A tryptophan, set in a helix near several leucines and a glutamine, is the most distinctive residue of this site. The target was a DUF721 domain-containing protein from Streptomyces, and the binder was a helical miniprotein of 68 residues.

Target sequence: MGGVMGRWPQIVGDDLANHCVPLRYDEDPAARVLTVSCDSTAWATQLRLLAPQLVARLNADLGQGTVRMIKVVGPGARSAGSGRCGRPAARGPATPTAEALLSPGR

Starting binder: SNASLERSPFWELFSEAMRELVERRKRENPGLSKREILERIVEEYKGMHELLGRMARRFMEKYLAEQQ

Folding the sequences together gives this model.
Amino acid sequence: MGGVMGRWPQIVGDDLANHCVPLRYDEDPAARVLTVSCDSTAWATQLRLLAPQLVARLNADLGQGTVRMIKVVGPGARSAGSGRCGRPAARGPATPTAEALLSPGR
Amino acid sequence: SNASLERSPFWELFSEAMRELVERRKRENPGLSKREILERIVEEYKGMHELLGRMARRFMEKYLAEQQ
Repeated sequence: MGGVMGRWPQIVGDDLANHCVPLRYDEDPAARVLTVSCDSTAWATQLRLLAPQLVARLNADLGQGTVRMIKVVGPGARSAGSGRCGRPAARGPATPTAEALLSPGR
Repeated sequence: SNASLERSPFWELFSEAMRELVERRKRENPGLSKREILERIVEEYKGMHELLGRMARRFMEKYLAEQQ
């Protein structure tokens, strides 16, 4: 977590860093998933769109093969404040709009 | 004009993603001009977030200027 977390604003810029923060990084070689929390559905949607470019940028800065995938979590999860142990995953619809915005032709 | 937006690493990420989005939308809508596609994108982005709307408009301005 130190490498991505410590370089996040430098890599992505202050504008994105002010609205999206990395929560965790799964180091498992088969996963290598960076989970990012966004403070609005707009920023979550935008982050999903630029995810391939962001993965390439992170790997260029941190080393090839460091991040395989970015998982984006919208404002509902950030508002909850705790999504780790002891909490059921199946909470109600906190951020239903991101998928609709990303759907082509919708 | 927001010249400081273009100095950000975010602008680089945003611009590359926007180029891909424009190309995808053009393939999906071959009868629309790239200007019309960009105007639709800017309108969608303005509805989402003020900063992202400004960035989308700035991208459109630069993209269309490159055609000259």

All structures here were modelled, and every verdict on binding was a prediction drawn from the modelled interface, with nothing measured. Each variant was built from the best design so far, the incumbent, and compared with it.

Variant 1 was F14D+R24F+Y45N. The binder's F14 and Y45 both rested against target Q46, with Y45 also hydrogen-bonding to it, while R24 grazed target L49. The combination was likely a major setback. The model could not place this binder with confidence. Replacing both aromatic rings with small polar groups may have left Q46 poorly covered.

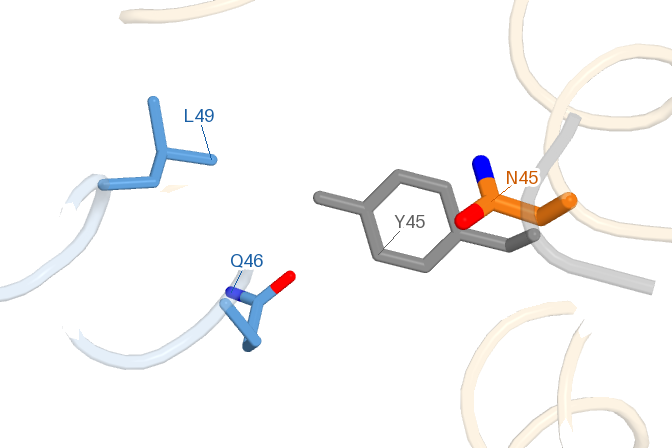
Y45N overlaid on the incumbent's pose near target Q46 and L49, with the old side chain gray, the new one orange and target residues blue. In every panel, a dashed line is a polar contact in that particular model; the discussion ignores those that don't recur across predictions.

Variant 2 was F10V+M18L+L51M. Binder F10 lay against target D15, L16, W43 and L50, and its backbone hydrogen-bonded to that of V12. Binder M18 brushed Q46 and L49, and L51 leaned on D15 and W43. From what the model said, these changes likely diminished binding sharply. No reliable pose emerged. Valine is probably too short to span the surface that phenylalanine covered, though the other changes could have contributed.

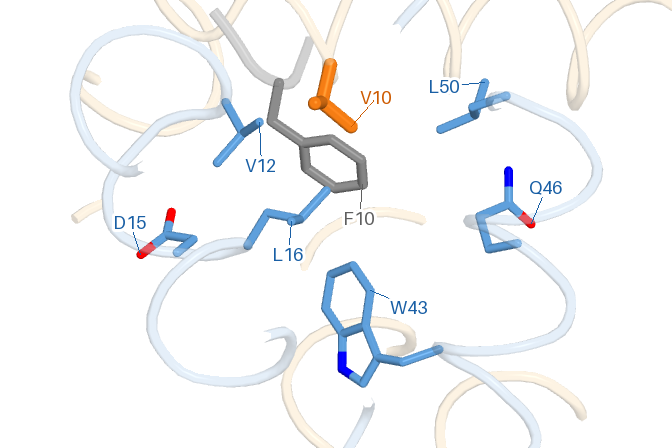
F10V among target V12, D15, L16, W43, Q46 and L50.

Variant 3 was P9L+A17L. In the binder's second helix, P9 sat against target V12 and G13, and A17 against L49 and L50. This variant was thought to leave the binder far less able to bind, and its position on the target was uncertain. Proline often stabilizes the start of a helix, and alanine lets helices approach closely, so leucine may have been disruptive at either place.

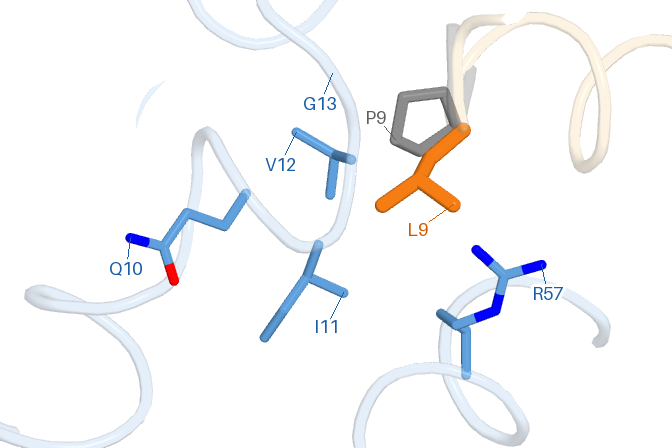
P9L overlaid on the incumbent's pose beside target V12, G13 and R57.

Variant 4 was Y45H+G47A+E50P. Binder Y45 supplied packing and a hydrogen bond to target Q46, whereas G47 and E50 had no lasting contact with the target. The set was predicted to be an improvement and became the incumbent. H45 kept the hydrogen bond without the packing, and A47 and P50 stayed off the interface. Binder M18 settled against target L49, while E16 lost its contact with Q53 and H49 its hydrogen bond to W43. Alanine within the third helix and proline at the start of the fourth may have steadied the fold, but no single change could be credited.

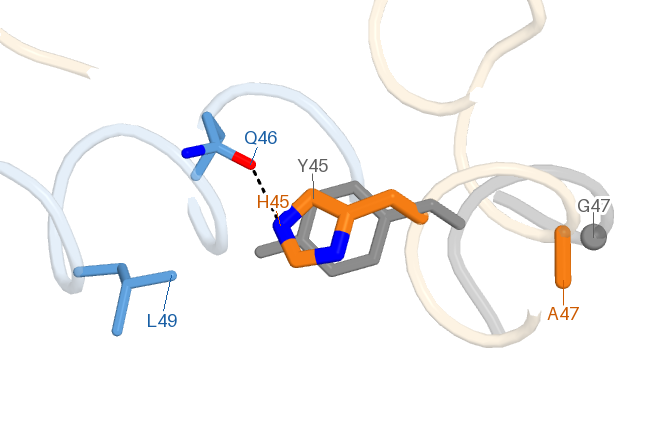
Y45H and G47A, with target Q46 and L49.

Variant 5 was S4E+K46R+R57E, at binder positions in the first, third and fourth helices that made no steady target contact. According to the model, these changes likely enhanced binding, and they were carried forward. The new side chains also stayed clear of the target, so contacts did not explain the gain.

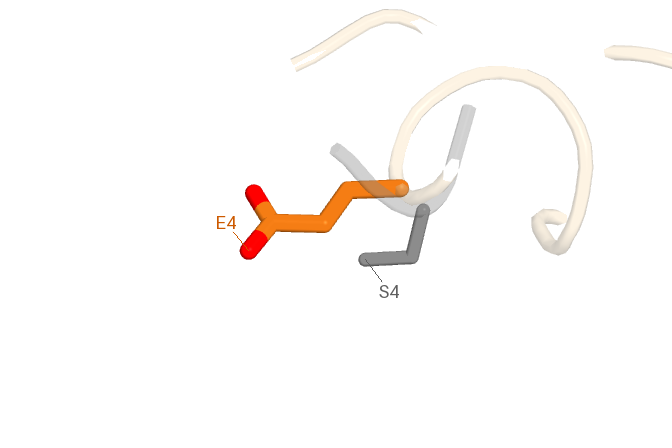
S4E, with no target residue close enough to be drawn.

Variant 6 was P9N+F10L. Binder P9 adjoined target V12 and G13, and F10 occupied the patch around L16, W43 and L50. The pair was expected to leave the binder much less able to bind. The model found no dependable arrangement for the complex. Leucine is hydrophobic but lacks a flat aromatic face, which may have mattered as much as losing the proline's rigidity.

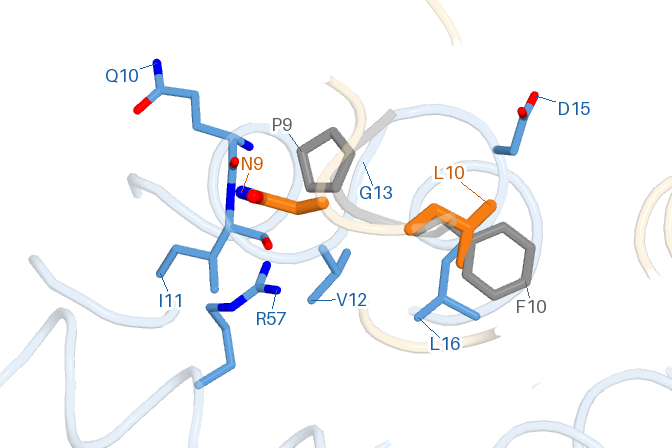
F10L and P9N overlaid on the incumbent's pose near target V12, G13, D15 and L16.

Variant 7 was F10I+E20N. Binder F10 still filled its patch, but E20, which had hydrogen-bonded to target Q53 in the starting design, now only skimmed it. This was likely a severe setback for binding, and no convincing pose was found. Given how little E20 touched, the loss of the ring at position 10 was the more plausible cause.

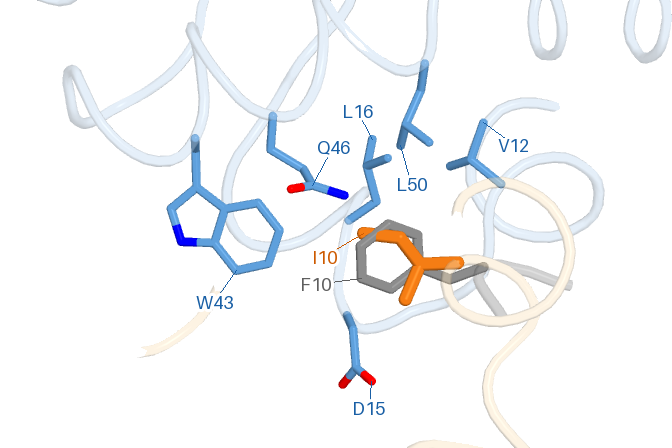
F10I surrounded by target V12, D15, L16, W43, Q46 and L50.

Variant 8 was L5M+E20A. Binder L5 lay away from the interface in the first helix, and E20 had its marginal contact with target Q53. The model indicated that the pair likely strengthened binding, and it became the incumbent. M5 made no steady target contact, and A20 remained at the fringe of Q53. Glutamate was evidently dispensable here. Alanine's preference for helices may have helped, although the contacts offered no explanation.

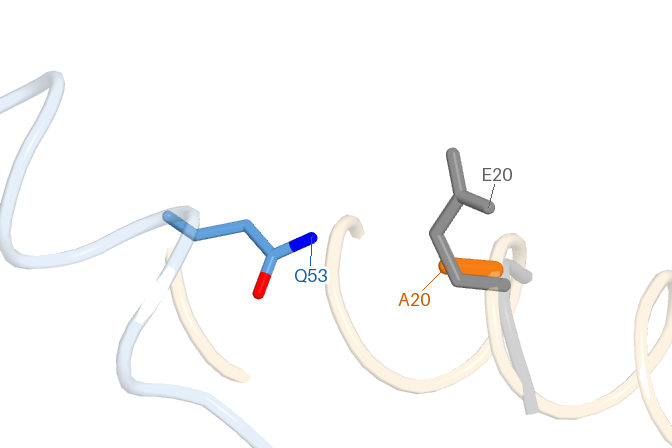
E20A beside target Q53.

Variant 9 was P9E+M18T. Binder P9 now rested on target G13, and M18 lightly touched Q46 and L49. The variant was thought to bind far more weakly. E9 formed a salt bridge with target R57 and binder A17 gained contact with Q53, but T18 no longer held any steady contact. A new charge pair was therefore not enough, perhaps because the proline's fit was lost or because threonine suits a helix poorly.

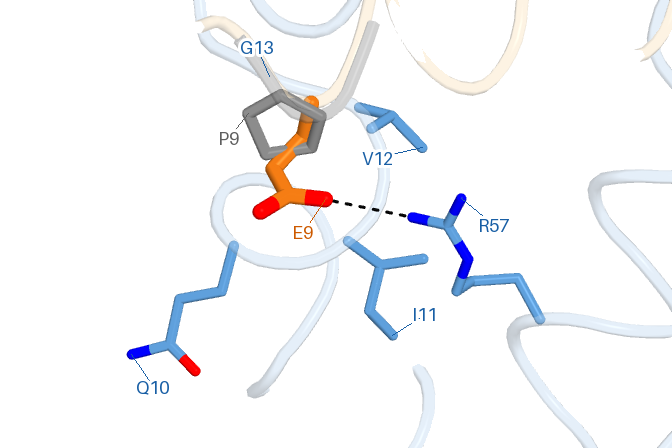
P9E near target V12, G13 and R57.

Variant 10 was P9L+E16Q+M18E. Binder P9 met target G13, E16 was again lying against Q53, and M18 bordered Q46 and L49. The predicted result was a large setback, with no trustworthy placement of the binder. P9L had now fared badly with different partners, which cast suspicion on it, though a charge at position 18 could also have been costly.

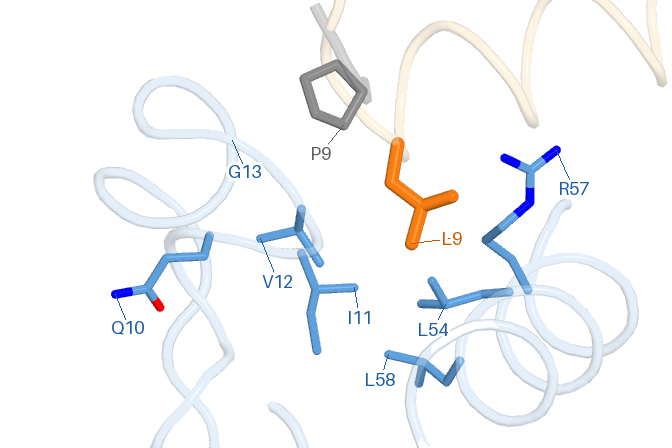
P9L with target V12, G13, L54 and R57.

Variant 11 was F10Y+L13P+F14Y. Binder F10 lay by target L16, W43 and L50, L13 reached V12, Q53, L54 and R57, and F14 covered Q46. By the model's account, these changes likely reduced binding greatly. The pose was unresolved. Proline inside a helix removes a backbone hydrogen bond and tends to kink it, so L13P could have accounted for the result, and little could be learned about the tyrosines.

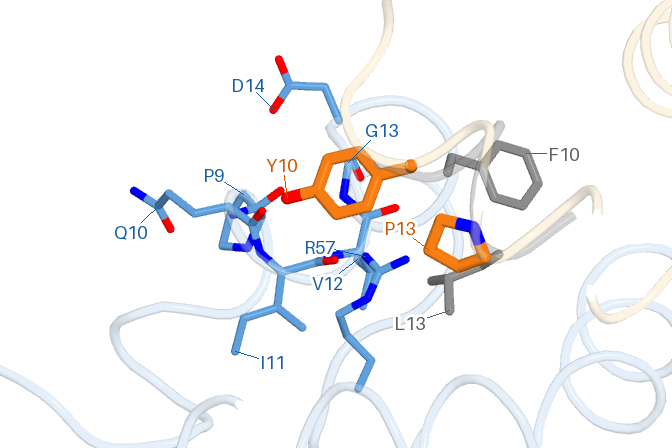
F10Y and L13P overlaid on the incumbent's pose near target V12, G13 and R57.

Variant 12 was F10I+F14W, replacing the binder's rings against the target's W43 patch and Q46, respectively. The variant was expected to be much less capable of binding, and the model did not settle on a complex. A larger ring at position 14 did not make up for the one removed at position 10, and may itself have crowded the interface.

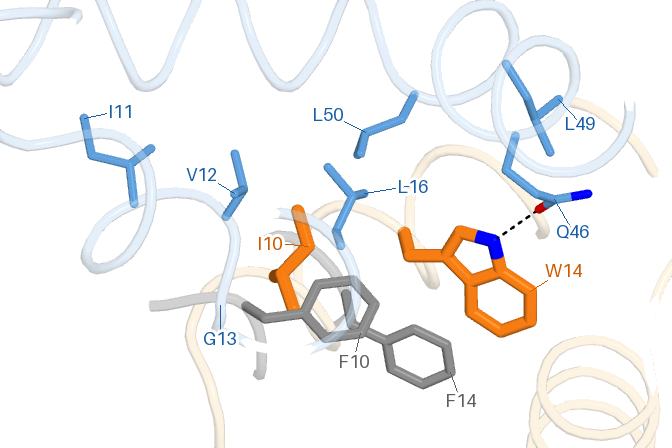
F10I and F14W near target V12, L16, Q46, L49 and L50.

Variant 13 was R24K+L51E. Binder R24 just reached target L49, while L51, in the fourth helix, lay against D15 and W43. The pair was likely a heavy setback for binding. K24 made no steady contact, and E51 put a negative charge close to target D15. Binder M48 also came away from A42 and Q46, and H49 from W43. Repulsion, together with lost hydrophobic cover for the tryptophan, probably loosened this side of the interface.

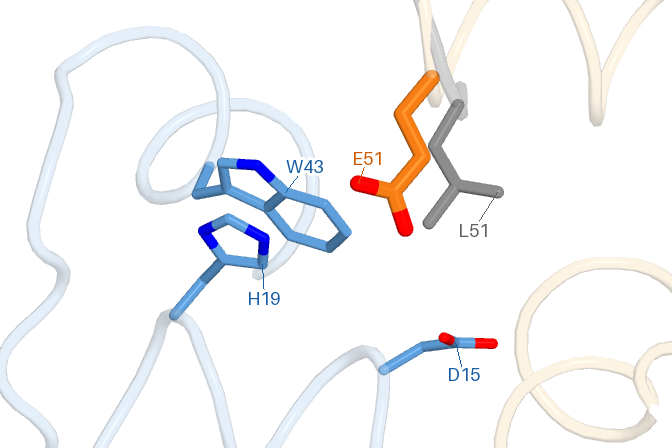
L51E beside target D15, H19 and W43.

Variant 14 was S8E+L52I. Binder S8, in the loop before the second helix, grazed target G13, and L52 pressed against W43 and Q46. In the model, these changes likely weakened binding substantially. E8 had no lasting contact, and I52 kept Q46 but lost W43. Binder H45 lost its hydrogen bond to Q46, M48 left Q46, and H49 left W43. Isoleucine branches nearer the backbone than leucine and may have fitted poorly, although S8E could also have disturbed the start of its helix.

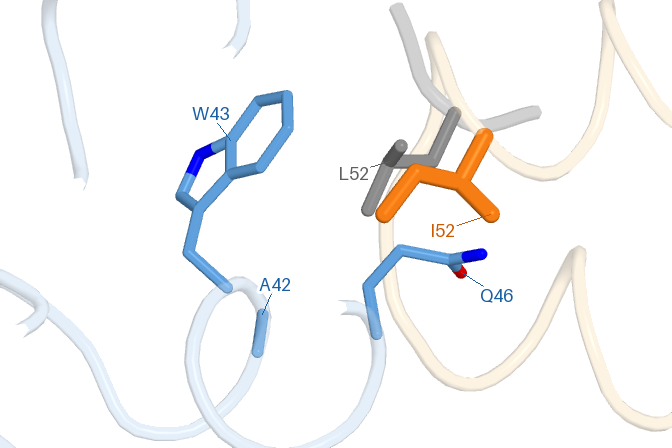
L52I with target A42, W43 and Q46.

Variant 15 was P9W+F10N+H45S. Binder P9 touched target G13, F10 covered the patch beside W43, and H45 hydrogen-bonded to Q46. This variant was thought to leave the binder far less able to engage the target. No credible pose was obtained. Each change had a plausible cost: bulk in place of proline, a polar amide on a largely hydrophobic surface, and a serine perhaps too short to reach Q46.

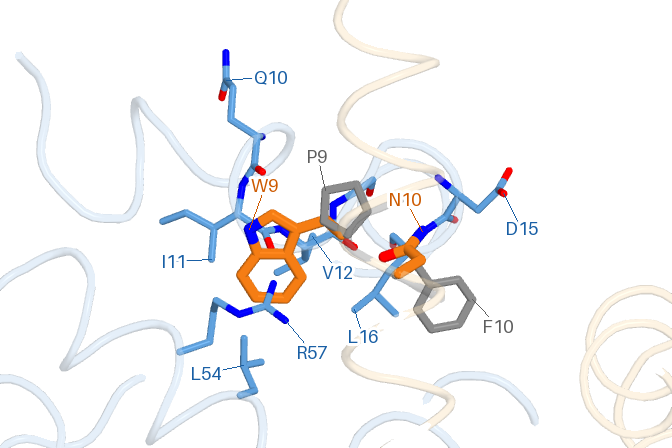
F10N and P9W overlaid on the incumbent's pose near target V12, G13, D15 and L16.

Variant 16 was F14L+A17G+L51M. Binder F14 lay on target Q46, A17 on L50, and L51 on D15 and W43. The combination was predicted to be a major setback, and the binder's placement was again uncertain. Glycine may have destabilized the helix while removing a small hydrophobic contact, but the other changes could not be cleared of blame.

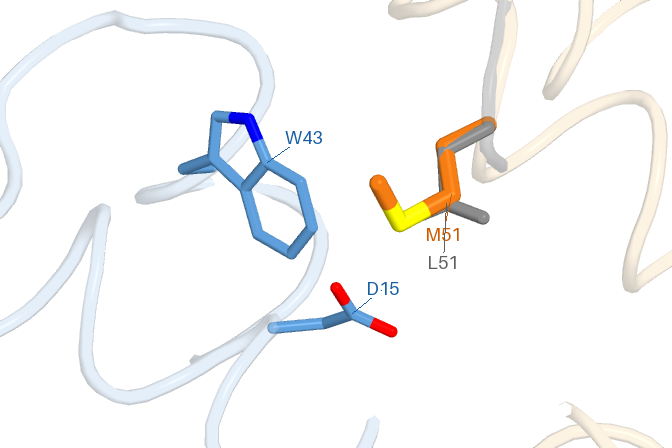
L51M overlaid on the incumbent's pose beside target D15 and W43.

The best design overall was variant 8, which carried S4E+L5M+E20A+Y45H+K46R+G47A+E50P+R57E. It was predicted to bind far better than the starting design, with a confidently modelled interface.

Final binder: SNAEMERSPFWELFSEAMRALVERRKRENPGLSKREILERIVEEHRAMHPLLGRMAERFMEKYLAEQQ

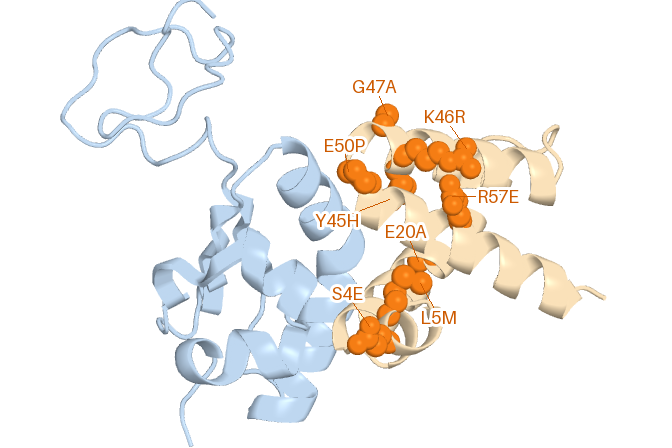
The final complex, with the target pale blue, the binder pale orange and side chains that differ from the start shown as orange spheres.

For this target, the predictions favored a hydrophobic core built around the binder's second helix. Phenylalanine at position 10 covered target D15, L16, W43 and L50 while its backbone bonded to V12. Around it, the preferred binder residues were a rigid P9 against G13, leucine at 13 against V12, Q53, L54 and R57, phenylalanine at 14 on Q46, and a small A17 against L50. At the edge, binder E12 formed a salt bridge with target R57, and E16 rested on Q53.

On the other side, the predictions favored leucines at binder positions 51 and 52, together with H49, to cover target W43. Binder M48 lay across A42, T45 and Q46, and position 45 suited a ring able to hydrogen-bond to Q46, with histidine in the best design.

The models argued against replacing binder P9, F10 or F14, breaking the second helix with proline or glycine, placing an acid near target D15, or assuming that isoleucine could stand in for leucine. Because changes always came in groups, these lessons were inferences, strongest where a position had been changed repeatedly. The predicted gains came from variants that kept the core intact and altered its margins or positions away from the target.